# Changes to a nanobody against a Microbacterium excisionase family protein

The target was an excisionase family DNA binding protein from Microbacterium, possibly a single domain of it.

Target sequence: MTNTSTGKANADERRLLTPAEVAAKLGVTENALAIWRYYRRGPNFFKLGRAVRYDALEVEQFKEDNAQICRHDIRNLRRR

The site centered on the target's strand residues Phe46, Lys47, Leu48 and Asp55. Around them lay loop residues Arg14 to Leu16, Arg40, Pro43 to Phe45 and Gly49, and the helical Glu58. The binder was a 124-residue nanobody, numbered sequentially rather than by an antibody scheme.

Starting binder: QVQLQESGGGLVQAGGSLRLSCAASGRTSSLKAMGWFRQAPGKEREFVATVLLRHDETVYADFVKGRFTLSRDNAKNMVYLQMNSLKPEDTAVYYCGAAGRGSDVERPEDVDYWGQGTQVTVSS

Computed backbone of the complex, before any changes:
């Protein structure tokens, strides 16, 4: 049982998320995230070789700024 | 709005070492990644190494194979590329690149700011 999530001074330094983690956080599929990356939409990301990673803070900011977009994301992207 | 200045290039014999430096000035707090690319005559600019500044995560191109090490000095907004075991095929102009947004760190098209480049020549 965890008493608190505090006490790890360096826990914030590891705030890169995988696409699976971001998909769960935003309520979308990993495929939707891939489409967003192709069209340069959605949360900012880094490609590190074959790996895709997201900054946790930027994902949270995206979620707050674009809650409506998460529900309509595939429709908006295919408009191109 | 961000300026990048490379230094440390030069002529070296195969097997030798060089250390490249890149100083960033201006609105550097907006930067998310800094790294190195290179361009040999007649070739496209290609990725060498980058670091994610907030996370201190580094990525190297496959051809580096441990010969190059990227490091940095956060207080001075400096990144360094220690290049060991240099080969003639490493001959190129080396460019410092920085991005103010999330990016494919291996794509030159995703770099927002470039330095002017520093020549590295490795003689056989």
């Amino acid at each position: 049982m965890t008493n608190t999530s505090t006490g790890k001074a360096n826990a914030d330094e590891r705030r890169l998320l995988t696409p699976a983690e971001v998909a769960a956080k935003l309520g979308v599929t990993e495929n939707a995230l891939a489409i967003w990356r192709y069209y340069r939409r959605g949360p900012n990301f880094f490609k590190l070789g074959r790996a895709v990673r997201y900054d946790a803070l930027e994902v949270e900011q995206f979620k707050e700024d674009n809650a409506q977009i998460c529900r309509h994301d595939i429709r908006n992207l295919r408009r191109r | 709005q961000v300026q990048l200045q490379e230094s440390g290039g030069g002529l070296v014999q195969a097997g030798g070492s060089l250390r490249l430096s890149c100083a960033a000035s201006g609105r550097t707090s907006s930067l998310k990644a800094m790294g190195w690319f290179r361009q040999a005559p007649g070739k496209e600019r290609e990725f060498v190494a980058t670091v994610l500044l907030r996370h201190d995560e580094t990525v190297y191109a496959d051809f580096v194979k441990g010969r190059f090490t990227l490091s940095r000095d956060n207080a001075k907004n400096m990144v360094y590329l220690q290049m060991n075991s240099l080969k003639p095929e490493d001959t190129a102009v080396y460019y410092c690149g920085a991005a103010g947004r999330g990016s494919d760190v291996e794509r030159p098209e995703d770099v927002d700011y470039w330095g002017q480049g520093t020549q590295v020549t490795v003689s056989s």

All structures and binding outcomes here were computed, and none was measured. A script chose the binder changes, and each mutant was built on and compared with the incumbent, the best design so far.

## 1. D104A/D110I

For D104A/D110I, predicted affinity was sharply down. In the binder's CDR3, Asp104 had rested against target Lys47, and Asp110 had formed a salt bridge with target Arg40. The mutant had no reliable pose. Removing acids beside basic target residues was a plausible cause, though their effects could not be separated.

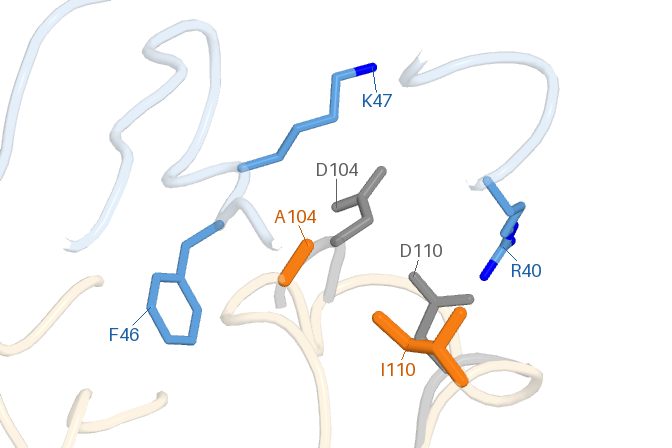
D104A/D110I laid onto the earlier pose near target Arg40 and Lys47, with old side chains gray, new ones orange and target residues blue. The close-ups each come from a single predicted structure, whose polar contacts are dashed; the text goes by what most predictions agree on, which may be fewer bonds.

## 2. L52R/S103G/E106R

The L52R/S103G/E106R mutant was predicted to bind far less tightly than the incumbent and could not be placed with confidence. Binder Leu52, in CDR2, had nestled against target Leu16, Phe46 and Leu48, a greasy patch probably ill suited to arginine. In CDR3, Ser103 had made backbone hydrogen bonds with target Phe45 and Lys47, and Glu106 had bonded to the target's Gly49 backbone.

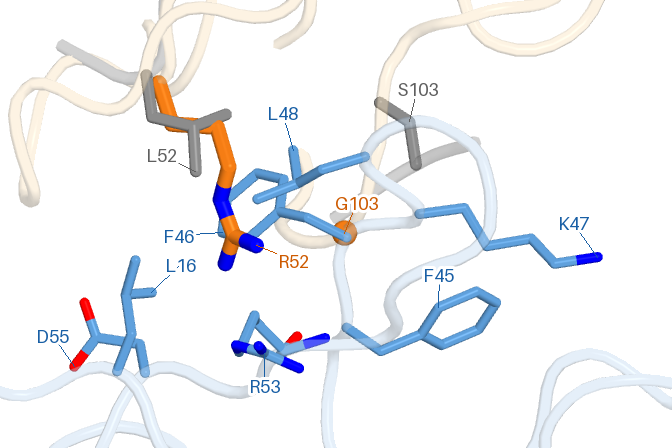
L52R and S103G laid onto the earlier pose near target Leu16, Phe45, Phe46, Lys47 and Leu48.

## 3. A33V/S103G

The call for A33V/S103G was a gain in predicted binding, and it became the incumbent. In CDR1, binder Ala33 had made no lasting contact, whereas the larger valine reached target Phe46. Binder Gly103 kept the backbone bonds to target Phe45 and Lys47, which needed no serine side chain. Added hydrophobic contact, an easier backbone fit or both may have helped.

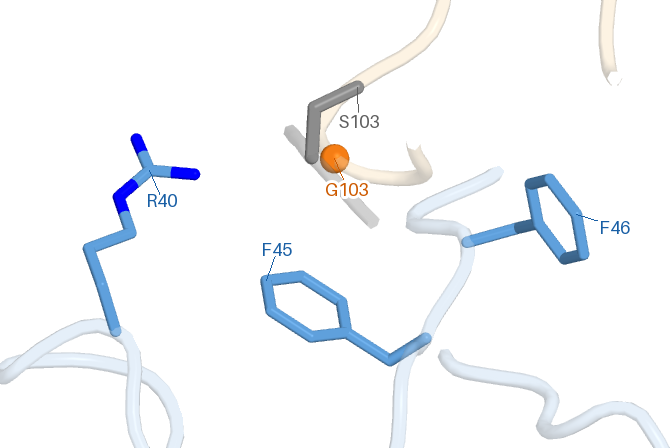
S103G beside target Arg40, Phe45 and Phe46.

## 4. D56G/G102Q

D56G/G102Q worsened predicted binding. Binder position 56, in CDR2, made no steady contact either way. In CDR3, Gly102 had bonded through its backbone to target Asn44; glutamine instead lay against target Asn44 and Phe45 and bonded to the Phe45 backbone. These contacts did not explain the decline.

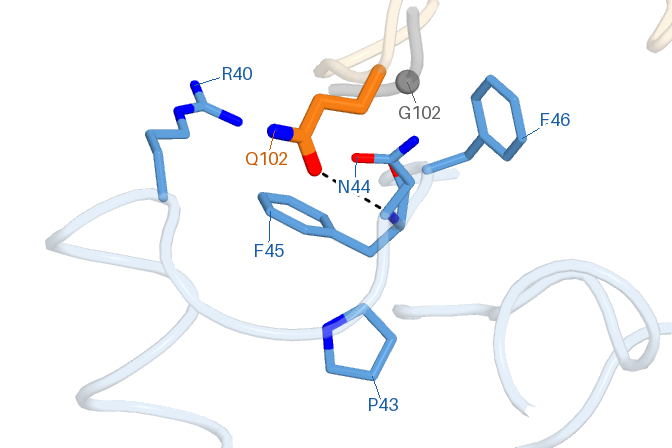
G102Q beside target Arg40, Asn44 and Phe45.

## 5. L52Y/R54Y

In this binder, L52Y/R54Y reduced modelled binding. Binder Tyr52 kept target Leu16 and hydrogen-bonded to target Asp55, but gave up the leucine's contacts with Phe46 and Leu48. Its CDR2 neighbor Tyr54 only leaned on target Arg14, losing the arginine's salt bridge to Asp55 and its other contacts. Binder His55 also let go of target Leu16 and Asp55. New contacts from binder Lys32 and Gly100 apparently did not compensate.

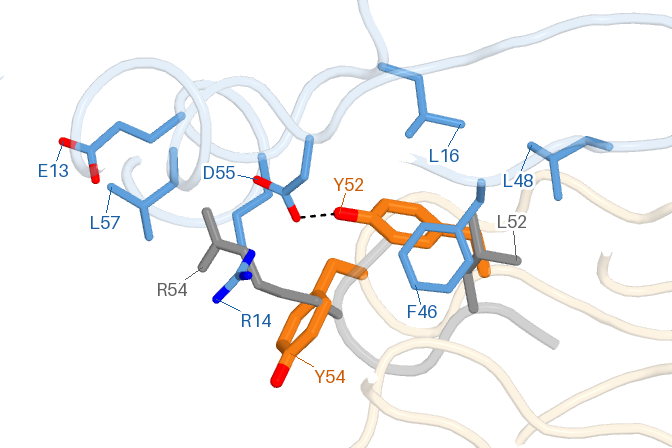
L52Y/R54Y among target Arg14, Leu16, Phe46, Leu48 and Asp55.

## 6. D56Y/G103S/D110E

The D56Y/G103S/D110E substitutions lowered predicted affinity. Binder Tyr56 gained contact with target Arg14, and Ser103 retained the backbone pairing. Binder Glu110, despite keeping the negative charge, lost the salt bridge to target Arg40. That bridge may have depended on aspartate's shorter reach, although the return to serine could also have cost something.

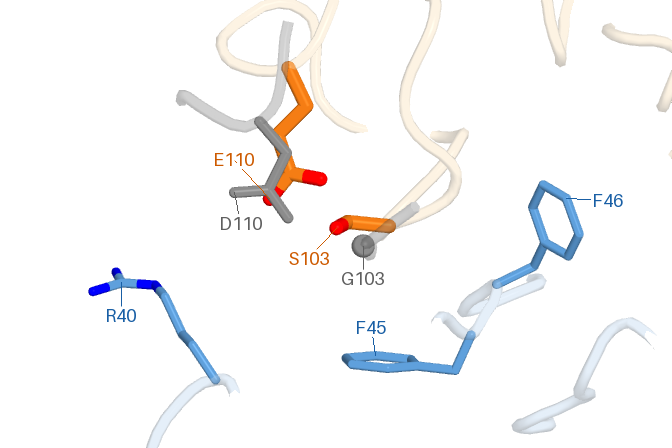
G103S and D110E near target Arg40, Phe45 and Phe46.

## 7. K32Y/D56G

For K32Y/D56G, predicted affinity was down. In CDR1, binder Tyr32 still touched target Phe46, but replaced lysine's salt bridge to target Glu58 with a neutral hydrogen bond. Binder Arg54 lost its contacts with target Glu13 and Leu57. The missing charge pair may have mattered, but D56G, still away from the target, had now appeared in another weaker mutant.

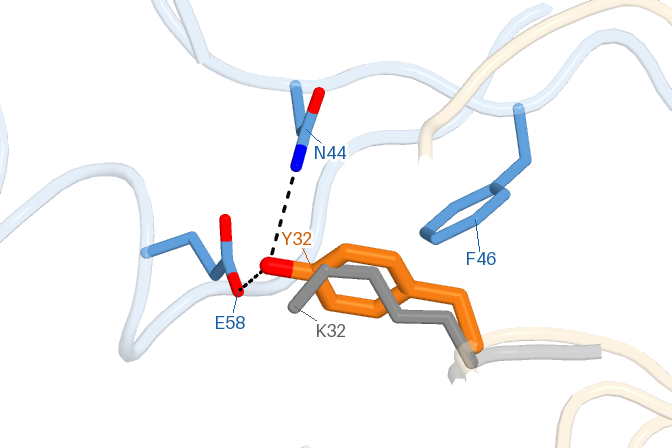
K32Y beside target Asn44, Phe46 and Glu58.

## 8. G103W/D104E/E106L

The G103W/D104E/E106L complex was predicted to be much weaker than the incumbent's, with no trustworthy pose. All the changes fell in the CDR3 stretch that ran along target Phe45 to Gly49. Tryptophan may have crowded the backbone pairing, and leucine's side chain could not replace binder Glu106's hydrogen bond to target Gly49.

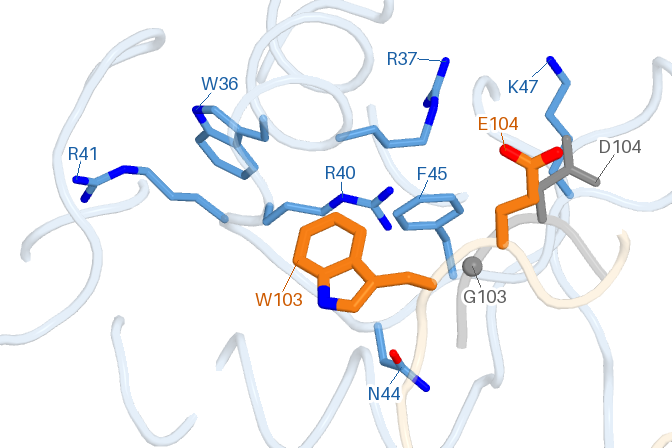
G103W and D104E laid onto the earlier pose near target Trp36, Arg40, Phe45 and Lys47.

## 9. G102Q/D110Y

The call for G102Q/D110Y was a large drop in predicted binding. Binder Gln102 touched target Asn44, Phe45 and Phe46 and again bonded to the Phe45 backbone. Binder Tyr110 made no stable contact, leaving target Arg40 without its salt bridge. As in mutant 6, losing that bridge accompanied a decline, even though binder Arg107 no longer sat near the like-charged Arg40.

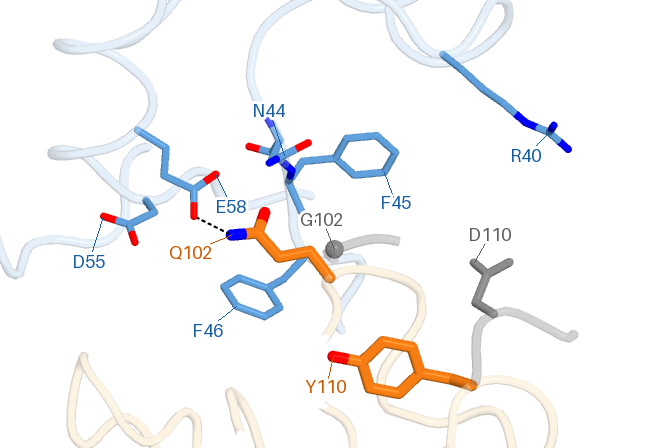
G102Q/D110Y near target Arg40, Asn44, Phe45 and Phe46.

## 10. G102F/D104E

G102F/D104E greatly worsened modelled binding. Binder Phe102 lay against target Asn44 and Phe45, but glycine's backbone bond to Asn44 was gone. Binder Glu104 stayed on target Lys47 and gained a salt bridge with it, which did not rescue the mutant. A bulky ring with no hydrogen-bonding group may have suited this partly polar loop poorly.

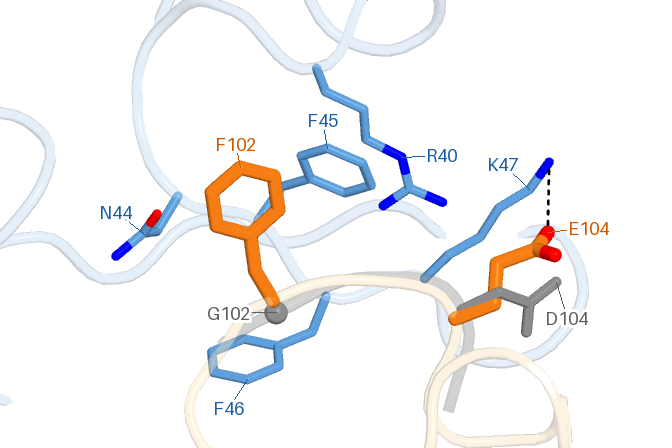
G102F/D104E beside target Asn44, Phe45 and Lys47.

## 11. K32R/E57L/V111Y

In this binder, K32R/E57L/V111Y boosted predicted binding, and the mutant became the incumbent. Binder Arg32 preserved both the contact with target Phe46 and the salt bridge to Glu58. In CDR2, Glu57 had sat against target Leu16, and the new leucine just grazed Leu16 and Leu48. CDR3 position 111 stayed clear of the target.

Binder His55 gained a bond to the target's Arg14 backbone, while binder Arg54 lost target Glu13 and Leu57, and binder Glu106 lost Gly49. Removing a charge beside the hydrophobic patch may have helped, but no change was isolated.

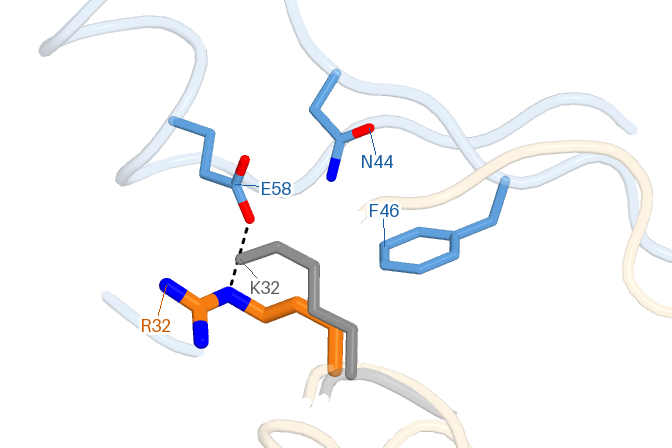
K32R beside target Asn44, Phe46 and Glu58.

## 12. L52Y/D104Y

The L52Y/D104Y substitutions greatly reduced predicted affinity and left the pose uncertain. Binder Leu52 had covered target Leu16, Phe46 and Leu48, and Asp104 had adjoined target Lys47. Tyrosine at 52 had already missed part of that patch in mutant 5, so a poor fit there was plausible, perhaps compounded by the change at 104.

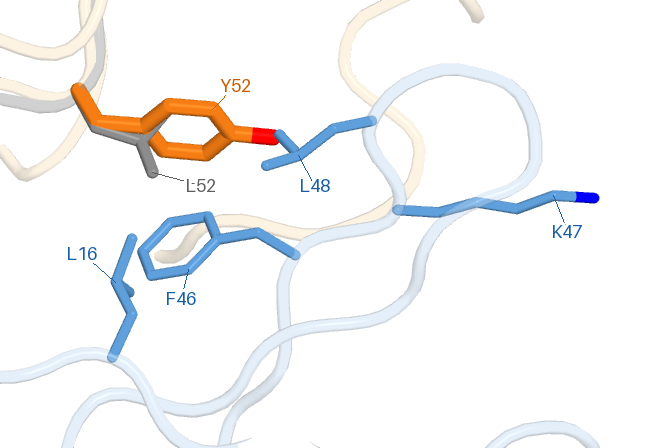
L52Y laid onto the earlier pose among target Leu16, Phe46, Lys47 and Leu48.

## 13. V33I/G102Y

For V33I/G102Y, predicted affinity was steeply down, and no dependable pose emerged. Binder Val33 had touched target Phe46, and Gly102 had bonded to target Asn44. Both changes added bulk, and the result echoed mutant 10 in suggesting that position 102 accommodated an aromatic ring badly. Isoleucine's share was unknown.

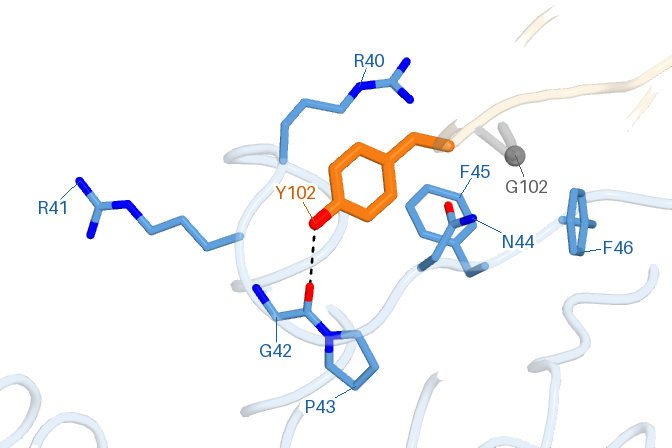
G102Y near target Arg40, Pro43, Asn44 and Phe45.

## 14. R101H/G102V

The R101H/G102V mutant was predicted to bind far more weakly than the incumbent. In CDR3, histidine removed binder Arg101's like-charge approach to target Arg40 and hydrogen-bonded to target Asn44. However, binder Val102 touched Phe46 instead of bonding to Asn44, and binder Gly103 lost its backbone bond with target Phe45. The branched valine may have distorted the pairing.

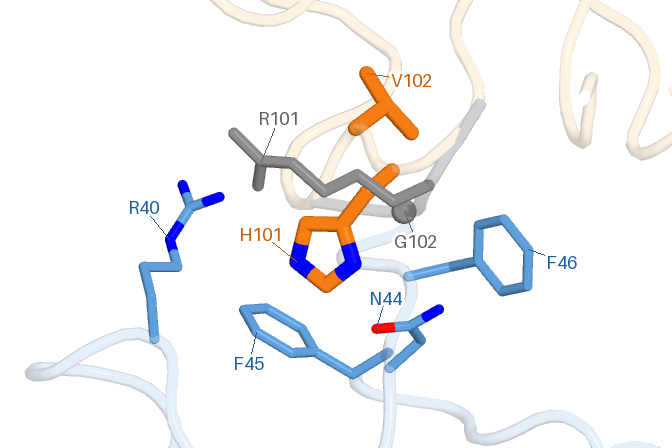
R101H/G102V near target Arg40, Asn44, Phe45 and Phe46.

## 15. A99I/G102Q

The call for A99I/G102Q was stronger predicted binding, making it the incumbent. In CDR3, binder Ala99 had been out of contact, and isoleucine only brushed target Phe46. Binder Gln102 fitted against target Arg40, Asn44 and Phe45, hydrogen-bonding to Asn44 and the Phe45 backbone. Binder Glu106 regained its bond to target Gly49.

In mutants 4 and 9, glutamine had made neither the Arg40 contact nor the Asn44 bond. Its value therefore seemed to depend on its surroundings, possibly including Ile99.

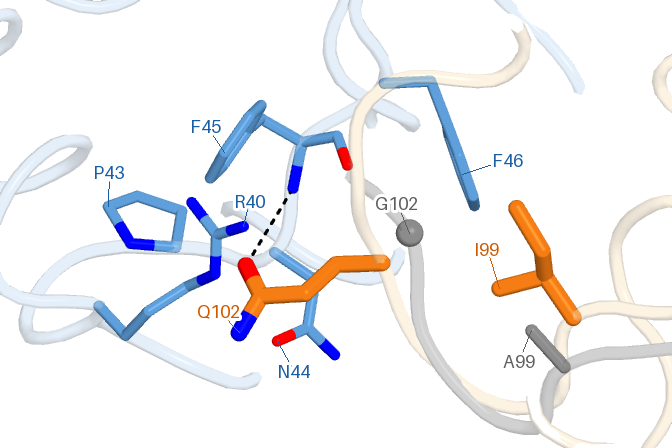
A99I/G102Q beside target Arg40, Asn44, Phe45 and Phe46.

## 16. H55Y/I99M/Q102D

H55Y/I99M/Q102D severely worsened predicted binding. Binder Tyr55 stayed against target Arg14 to Leu16 but traded histidine's bond to the Arg14 backbone for one to target Asp55. Binder Met99 did not hold onto Phe46. The shorter Asp102 kept the Phe45 backbone bond but lost the Asn44 bond and Arg40 contact. Binder Asp110 also lost its bridge to target Arg40, so weakened anchoring around that arginine was a possible cause.

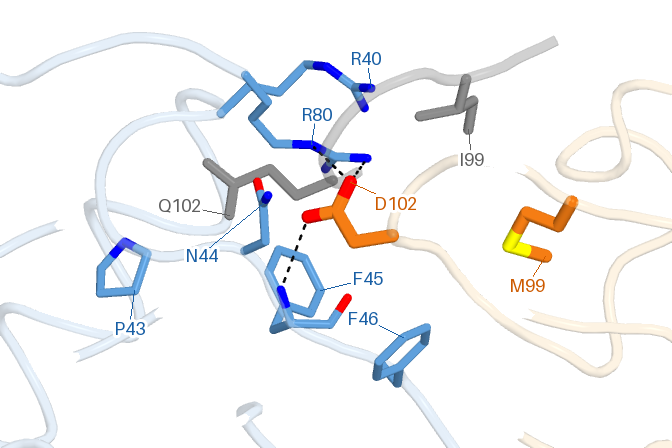
I99M and Q102D near target Arg40, Asn44, Phe45 and Phe46.

## 17. R54L/G103Y

In this binder, R54L/G103Y cut modelled binding heavily, and the complex could not be confidently placed. Binder Arg54 had formed salt bridges with target Asp55 and Glu58, which leucine cannot do. Tyrosine at binder position 103, like tryptophan earlier, may have obstructed the backbone pairing with target Phe45 and Lys47.

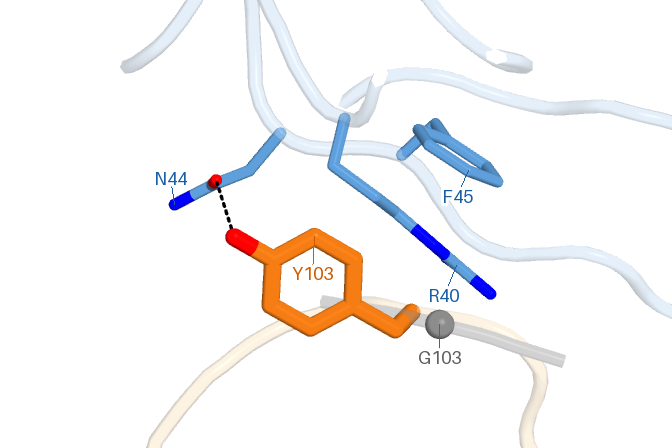
G103Y beside target Arg40, Asn44 and Phe45.

## 18. R32Y/Q102G

The R32Y/Q102G substitutions strongly reduced predicted affinity. Binder Tyr32 kept target Phe46 and hydrogen-bonded to target Asn44 and Glu58, but lost the salt bridge, as in mutant 7. Binder Gly102 only skimmed target Arg40, Asn44 and Phe45, without glutamine's hydrogen bonds. Either loss could have contributed.

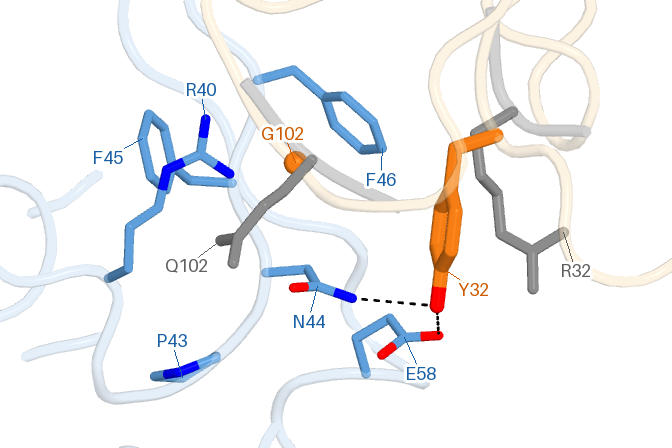
R32Y/Q102G near target Arg40, Asn44, Phe45, Phe46 and Glu58.

## The final design

Mutant 15 was the best overall, carrying K32R/A33V/E57L/A99I/G102Q/S103G/V111Y. It was predicted to bind far better than the start, with a confidently modelled interface.

Final binder: QVQLQESGGGLVQAGGSLRLSCAASGRTSSLRVMGWFRQAPGKEREFVATVLLRHDLTVYADFVKGRFTLSRDNAKNMVYLQMNSLKPEDTAVYYCGAIGRQGDVERPEDYDYWGQGTQVTVSS

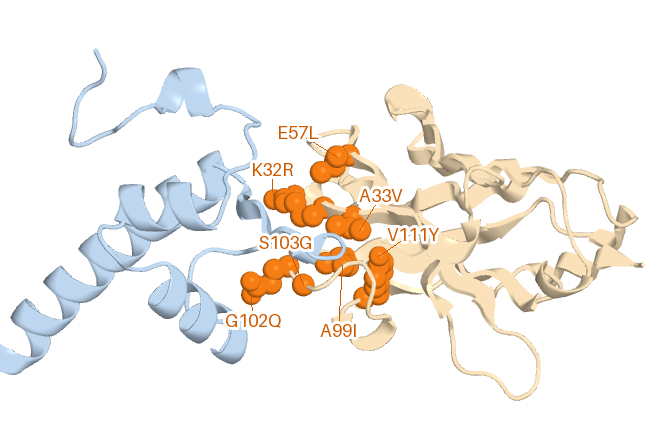
The whole final complex, with the target pale blue, the binder pale orange and side chains that differ from the start as orange spheres.

## What this target wants from a binder

Because every mutant combined changes, these preferences are inferences. The predictions favored a CDR3 paired with the target's backbone, through binder Gly103 at Phe45 and Lys47 and binder Val105 at Lys47. They also favored aliphatic cover for the target's Leu16, Phe46 and Leu48 patch, supplied by binder Val33, Leu52, Val59 and Val105.

Around that core, the predictions favored complementary charges: binder Arg32 at target Glu58, binder Arg54 at target Asp55 and Glu58, and binder Asp110 at target Arg40. The best design also kept binder His55 along target Arg14 to Leu16, Asp104 against target Lys47, and Glu106 at the target's Gly49 backbone. Glutamine at binder position 102 was favored in the setting that included Ile99, where it bonded to both target Asn44 and Phe45.

The predictions disfavored mutants with aromatic rings at binder positions 32, 52, 54, 102 or 103, and those that replaced Asp104 or Asp110, even with glutamate. An added contact did not by itself signal better predicted binding, particularly when an existing salt bridge or backbone bond was lost alongside it.